The target was a suppressor of fused domain protein from Hyphomicrobiales.

Target sequence: MSDRRMTLPASHREKGEKPRAELMWYVREPTPEIIVNLRWLAELPFMDATWFGFGHRVPMPTPPVEGCDFRTFLFLTPIIETDQRIAEALMVENDPVEILTVNLISDAEYRFIKEKGLDPFFDMLDEEDYPPIFDPKRKSYL

Starting binder, a 72-residue minibinder: MSEELRKLLEELAEIARKAAEKLGEVYIVLTRRRGDDGEEFYSVFLMRGLTDEEIKRLFPDDEEVIIRGRRR

The two are predicted to dock like this:
Amino acid sequence: MSDRRMTLPASHREKGEKPRAELMWYVREPTPEIIVNLRWLAELPFMDATWFGFGHRVPMPTPPVEGCDFRTFLFLTPIIETDQRIAEALMVENDPVEILTVNLISDAEYRFIKEKGLDPFFDMLDEEDYPPIFDPKRKSYL
Amino acid sequence: MSEELRKLLEELAEIARKAAEKLGEVYIVLTRRRGDDGEEFYSVFLMRGLTDEEIKRLFPDDEEVIIRGRRR
Repeated sequence: MSDRRMTLPASHREKGEKPRAELMWYVREPTPEIIVNLRWLAELPFMDATWFGFGHRVPMPTPPVEGCDFRTFLFLTPIIETDQRIAEALMVENDPVEILTVNLISDAEYRFIKEKGLDPFFDMLDEEDYPPIFDPKRKSYL
Repeated sequence: MSEELRKLLEELAEIARKAAEKLGEVYIVLTRRRGDDGEEFYSVFLMRGLTDEEIKRLFPDDEEVIIRGRRR
């Protein structure tokens, strides 16, 4: 998706948000379903004239992954040094590219973010020792 | 063997071909990683708009799986 600029408002650009993004997913099994979801997410900002950034959520009407009850995508950043190095090096047409990890969260977790904000939720992830590797059987913390 | 792996790679190649019909040339990149607990996992990317040289620069490890889809 980094080959196209997202619709990034000037106020966010001025705060240092990046006009291009690339998605990645930490998984135990790189199934076709993972790729189909990456492809669909990669088109969404360009269908909706919007942008993806750290902490953004995409709520779904039904769970997007078989065997996982969670319905909301959450974007975070890479935790592995090699992937962070790629994030630091990736430029497209002189634009920096934000590399975002794909995560799934529960309805309760999504409501918590809407009510309390991202910072308390990130504190919860730290307290729970959230494993950024996708586990479709992860229990909701809430 | 790797019959399950071979079948998976064939499925991913078909997905890459279908994606390329709409998006032009695409790459599915699978990189094997090891967590702090010693368990293996993958970083999975779906990328486009890069040259073969740029992909090799970003993912230089010969053990990385790169699946290229091309528009006909």

All structures and effects on binding were computed, and none was tested by experiment.

## Candidate 1: K18R

In the binder's first helix, K18 made no steady contact with the target. According to the model, replacing it with arginine likely had little effect on binding. R18 also found no lasting partner, so the substitution merely exchanged positive side chains outside the contact surface. The starting design remained the parent sequence.

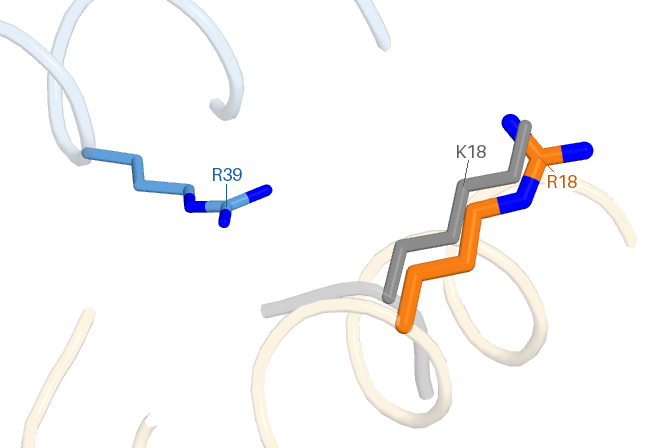
K18R is shown near target R39, with the old side chain gray, the new one orange and target residues blue. The close-ups each come from a single predicted structure, whose polar contacts are dashed; some don't hold up in repeat predictions, and the text doesn't count them.

## Candidate 2: Y42F

Y42, on the binder's second strand, formed a backbone hydrogen bond with target V27 and rested against target P30. The change to phenylalanine was predicted to be neutral and was not kept. F42 preserved both interactions, with some shifts in packing elsewhere, suggesting that the tyrosine hydroxyl was dispensable.

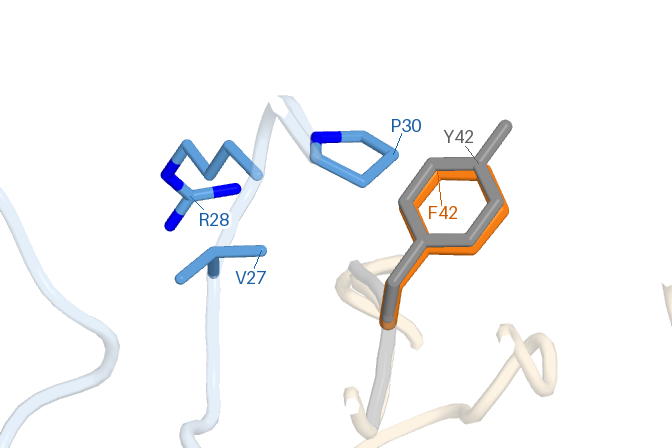
Y42F is shown with target V27, R28 and P30.

## Candidate 3: F41Y

The neighboring binder residue, F41, lay against target Y26, R28, I80 and I133. Introducing tyrosine left the predicted affinity about the same, and the parent sequence stood. Y41 touched the same residues, so the ring apparently supplied the useful contact while the hydroxyl added little.

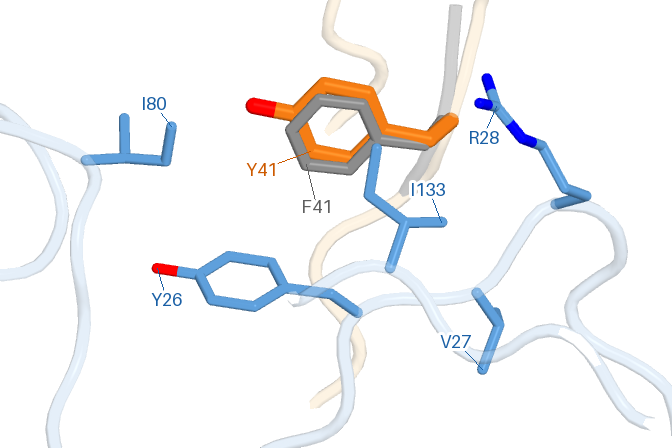
F41Y is shown with target Y26, V27, R28, I80 and I133.

## Candidate 4: V44Y

Further along the second strand, V44 paired its backbone with target W25 and placed its side chain against target P30 and L38. Compared with the parent sequence, the tyrosine variant was predicted to bind far more weakly and was discarded. The model could not place it reliably on the target. Valine is compact and favors strands, and a large ring probably could not fit without prying the paired backbones apart.

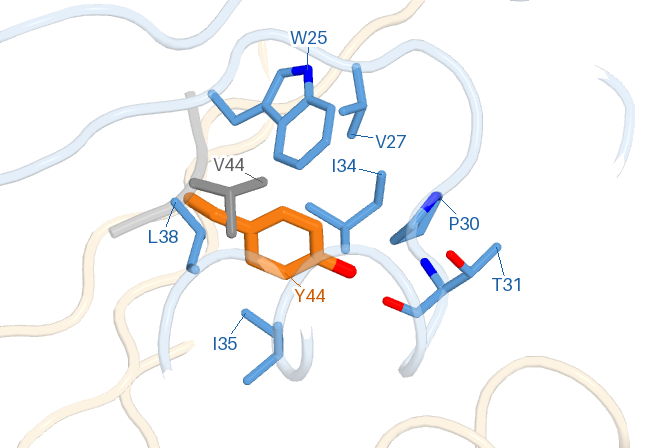
V44Y is shown among target W25, V27, P30, T31, I34, I35 and L38.

## Candidate 5: Y42K

Lysine replaced the binder tyrosine that bonded to target V27 and covered target P30. The model indicated that this likely diminished binding, so Y42 stayed. K42 retained both contacts, but binder E40 and F41 lost their interactions with target R28, and V44 left target P30, although new packing appeared elsewhere. A flexible, charged chain may have supported this stretch of strand less well than either aromatic ring.

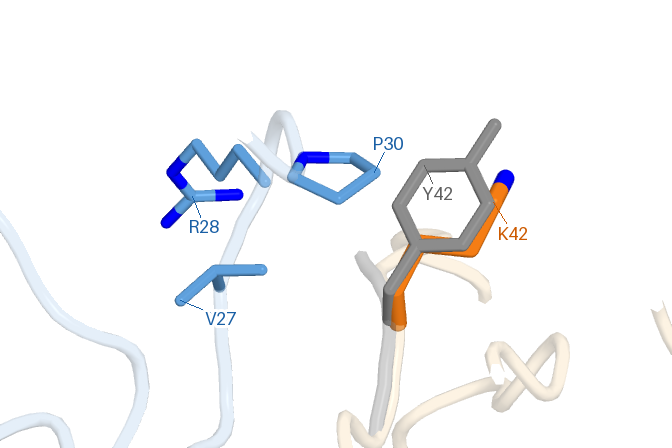
Y42K is shown with target V27, R28 and P30.

## Candidate 6: Y42N

The same tyrosine, beside target V27 and P30, was changed to asparagine. This was predicted to hurt binding severely and was rejected. No dependable bound structure emerged. Asparagine is short, polar and poorly suited to strands. The series suggested a need for nonpolar surface against the proline, supplied well by a ring, partly by lysine's hydrocarbon chain and scarcely at all by asparagine.

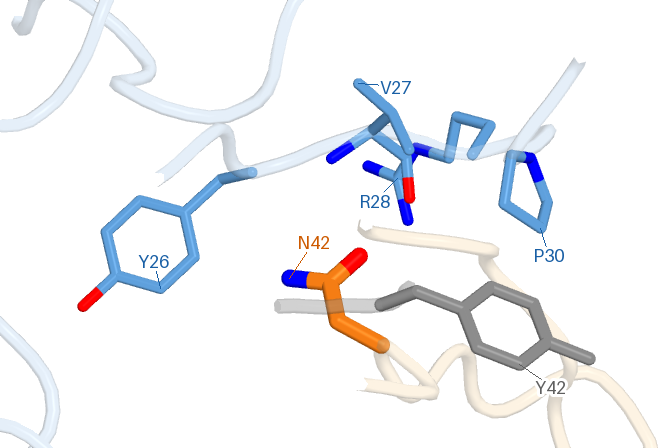
Y42N is overlaid on the parent sequence's pose, with target Y26, V27, R28 and P30.

## Candidate 7: I28W, L46V and L58M

Binder I28, on the first strand, touched target I35. L46, on the second strand, met target L38 and R39, and L58, in the second helix, met target L90. Introducing these substitutions sharply lowered the predicted affinity, and none was kept. The binding arrangement became uncertain. Tryptophan may have crowded the target helix, or valine may have left a gap beside it, but the combined test could not assign responsibility.

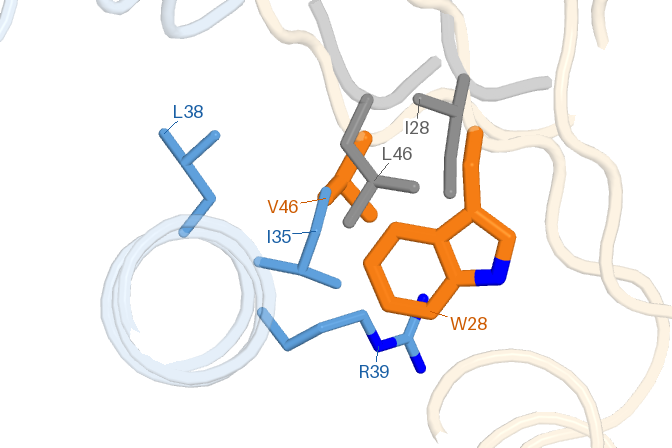
L46V and I28W are shown with target I35, L38 and R39.

## Candidate 8: E11R

E11, in the binder's first helix, leaned on target P32. The arginine variant and the parent sequence were predicted to bind about equally, so E11 stayed. R11 still touched P32, although binder V44 lost contact with target P30. Tolerance of a charge reversal suggested that the contact relied on the hydrocarbon portion common to both side chains.

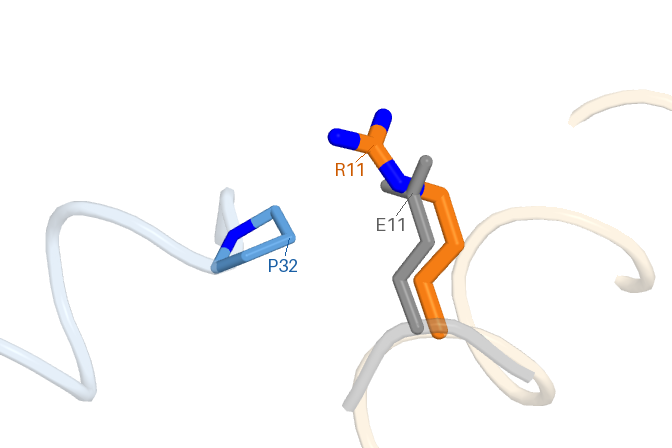
E11R is shown with target P32.

## Candidate 9: V26A, S43F and M47Y

V26, on the binder's first strand, had no steady target contact. On the second strand, S43 touched target Y26 and hydrogen-bonded to target D83, while M47 touched target E22. Judging from the model, the combination likely weakened binding greatly, and it was dropped. No reliable pose was found. Phenylalanine at 43 would remove a hydrogen-bonding group and add considerable bulk, a plausible cause, though the other substitutions could have contributed.

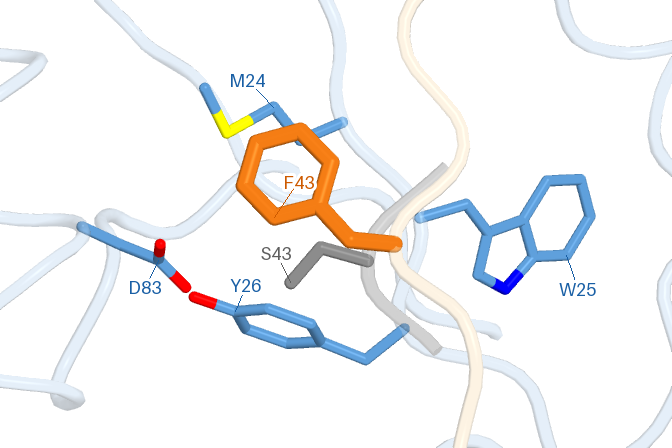
S43F is shown with target M24, W25, Y26 and D83.

## Candidate 10: I15V, R33Y and F45G

Binder I15, in the first helix, contacted target P32 and I35. R33, on the first strand, formed a salt bridge with target D83, and F45, on the second, covered target M24. The changes were predicted to hurt binding and were not retained.

V15 kept its partners. Y33 lay against target I80 and D83, with a hydrogen bond to D83 replacing the salt bridge, while G45 only grazed target L23 and L38. Binder S43 also lost its bond to D83. Removing a charge pair and an aromatic ring could each have been costly, but their effects were not separated.

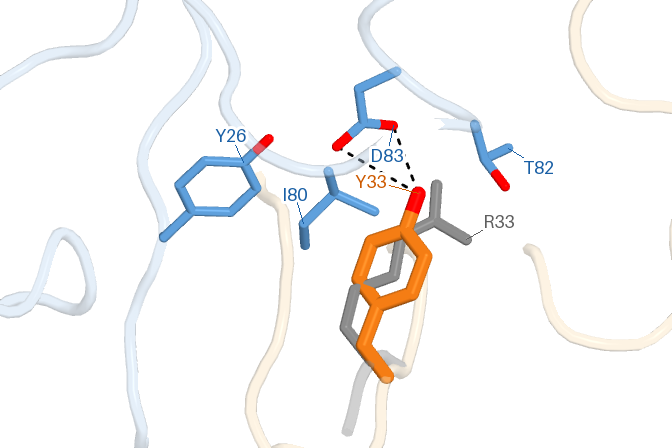
R33Y is shown with target Y26, I80, T82 and D83.

## Candidate 11: T31R

T31, on the binder's first strand, made no lasting contact with the target. Introducing arginine raised the predicted affinity, and this candidate became the parent sequence.

R31 formed a salt bridge with target D83, lay against target T82 and hydrogen-bonded to its backbone. Binder L58 also gained contact with target A89. Arginine's length probably let it span a gap that threonine could not, bringing positive charge and hydrogen-bond donors to an acidic site.

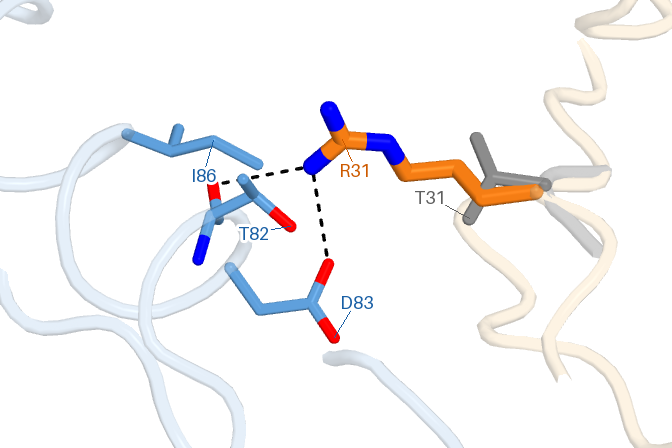
T31R is shown with target T82, D83 and I86.

## Candidate 12: M47F

Binder M47, on the second strand, rested against target E22. The phenylalanine variant was predicted to bind about as well as the new parent sequence and was set aside. F47 touched the same glutamate and gained no other partner, suggesting that either nonpolar side chain could serve.

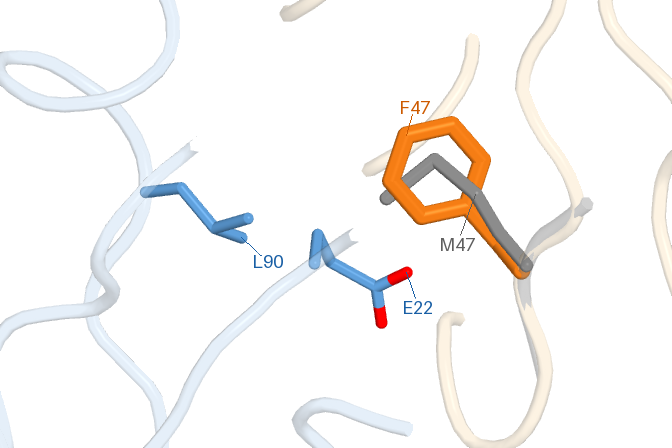
M47F is shown with target E22 and L90.

## Candidate 13: D37E, F45L and F59I

In the parent sequence, the binder loop residue D37 formed a salt bridge with target R28. F45 contacted target M24 and I86, and F59, in another loop, also met I86. The model indicated that these substitutions likely diminished binding greatly, and they were discarded.

Neither E37 nor I59 held a steady target contact, and L45 touched target L23 and M24 but no longer I86. Binder R31 also lost its hold on target T82, and E40 its bond to target R28. Although each substitution preserved charge or nonpolar character, together they apparently lacked the shapes needed to cover I86 and engage R28.

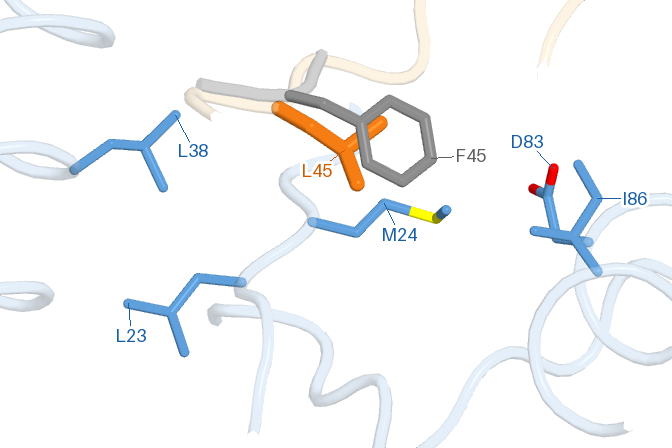
F45L is shown with target L23, M24, L38, D83 and I86.

## Candidate 14: G49N

G49, in the loop after the binder's second strand, only brushed target D3. The change to asparagine was neutral for predicted binding and was not adopted. N49 did form a hydrogen bond with D3. Such a bond near the end of the target chain probably competed with water and offered little net benefit.

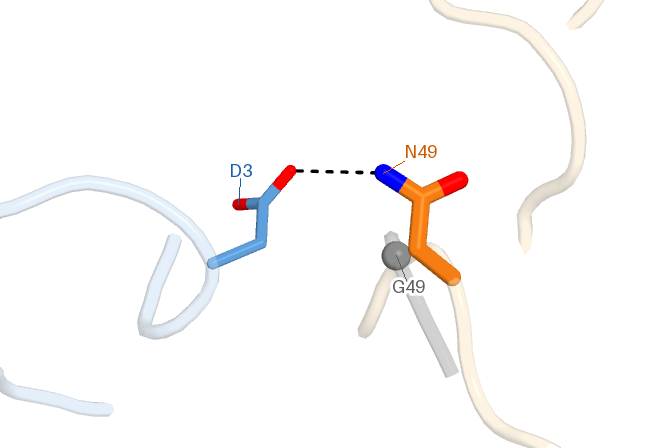
G49N is shown with target D3.

## Candidate 15: L12D

L12, in the binder's first helix, sat against target P32. Introducing aspartate greatly lowered the predicted affinity, so leucine stayed. The model found no convincing placement for this variant. A short, charged side chain was probably costly to shield from water beside proline, and it may also have destabilized the binder's helix.

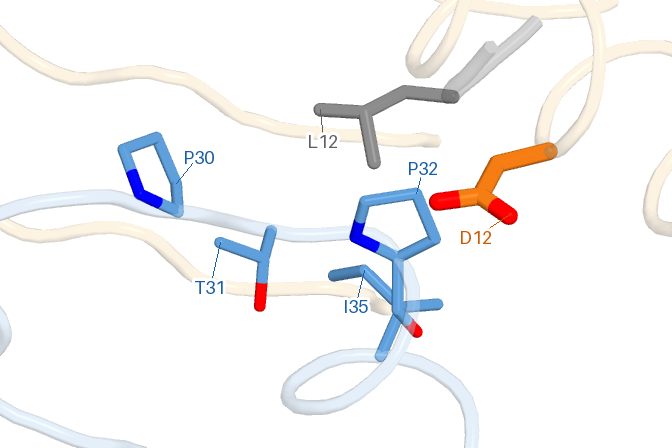
L12D is overlaid on the parent sequence's pose, with target P30, T31, P32 and I35.

## Candidate 16: L46F

Binder L46 extended from the second strand to L38 and R39 of the target helix. Against the parent sequence, the phenylalanine variant was predicted to bind more tightly, and it became the new parent sequence. F46 touched R39 but no longer L38, so the contacts alone did not explain the gain. A flat ring may have offered the arginine a better surface than leucine did.

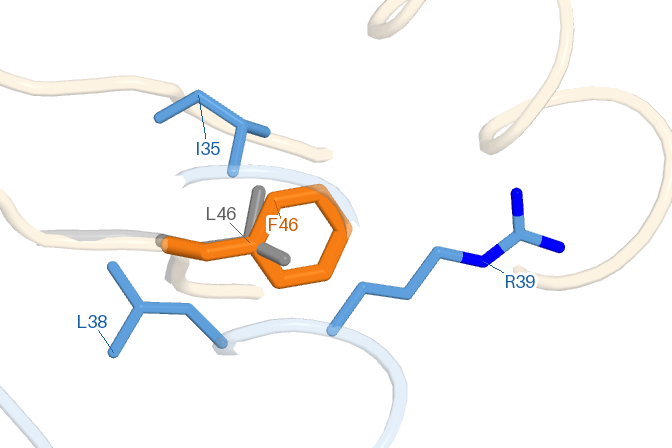
L46F is shown with target I35, L38 and R39.

## Candidate 17: I15Y, F46W and M47F

In the parent sequence, binder I15 touched target P32, F46 touched target R39, and M47 touched target E22. According to the model, these substitutions together likely enhanced binding, and all were carried forward.

Y15 lay against target I35, V36 and R39 and hydrogen-bonded to R39. W46 spanned target I35, L38 and R39, while F47 remained on E22. Elsewhere, binder L12 gained target P30, while A19 left target R39 and R48 stopped resting against target D3. Because M47F alone had appeared neutral earlier, broader coverage of the target helix by Y15 and W46 was the likeliest explanation, though neither could be credited individually.

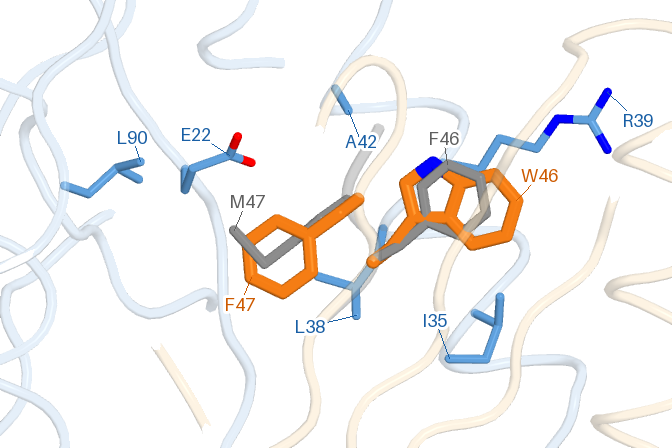
F46W and M47F are shown with target E22, I35, L38, R39, A42 and L90.

## Candidate 18: Y42F

Binder Y42, still paired with target V27 and resting on target P30, was again changed to phenylalanine. The change was once more predicted to be neutral, and tyrosine stayed. F42 kept both interactions and also touched target R28, reinforcing the inference that the ring mattered more than its hydroxyl.

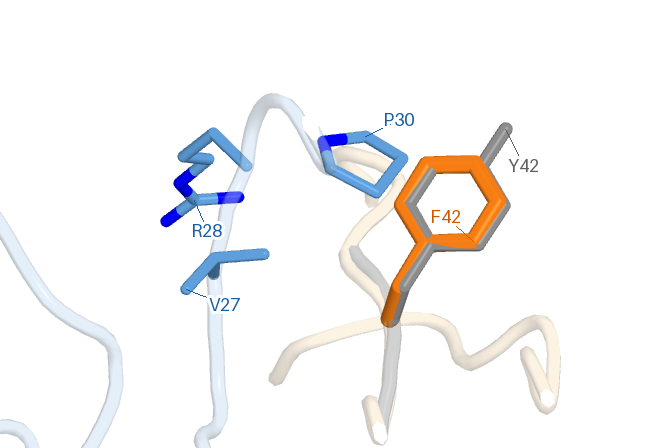
Y42F is shown with target V27, R28 and P30.

## What the predictions favored

Candidate 17 was the best design, differing from the start by I15Y, T31R, L46W and M47F. Its interface was modeled with confidence, and it was predicted to bind far better than the starting binder.

Final sequence: MSEELRKLLEELAEYARKAAEKLGEVYIVLRRRRGDDGEEFYSVFWFRGLTDEEIKRLFPDDEEVIIRGRRR

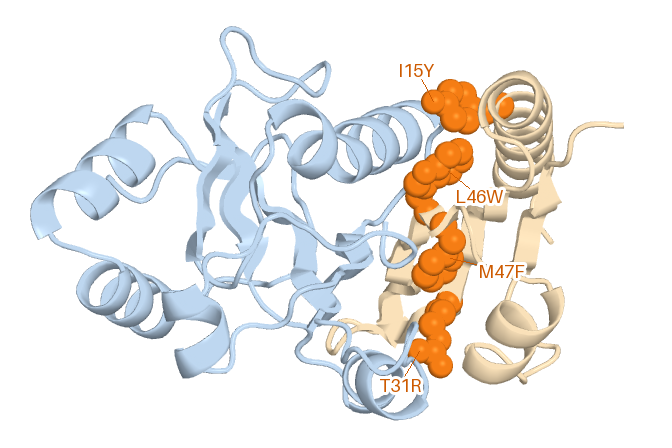
The final complex is shown with the target pale blue, the binder pale orange and side chains that differ from the start as orange spheres.

The predictions favored a binder strand paired with the target's backbone at W25 and V27, with a compact residue such as valine at binder position 44 and either phenylalanine or tyrosine at 41 and 42. Nonpolar L12 suited target P30 and P32. Large aromatics at 46 and, in combination, at 15 suited the target helix around I35 and R39. At target T82 and D83, the preferred arrangement was arginine at binder position 31, alongside R33 and the small, polar S43. The best design also retained F45 and F59 against target I86 and D37 against target R28, although these were varied only in groups.

The substitutions to avoid, by these predictions, were tyrosine at binder position 44, lysine or asparagine at 42, and aspartate at 12. Those tried singly at 11, 18, 47 and 49 made little difference. The predicted gains came from longer or broader side chains that complemented target D83 and the helix bearing R39 while leaving the strand pairing intact.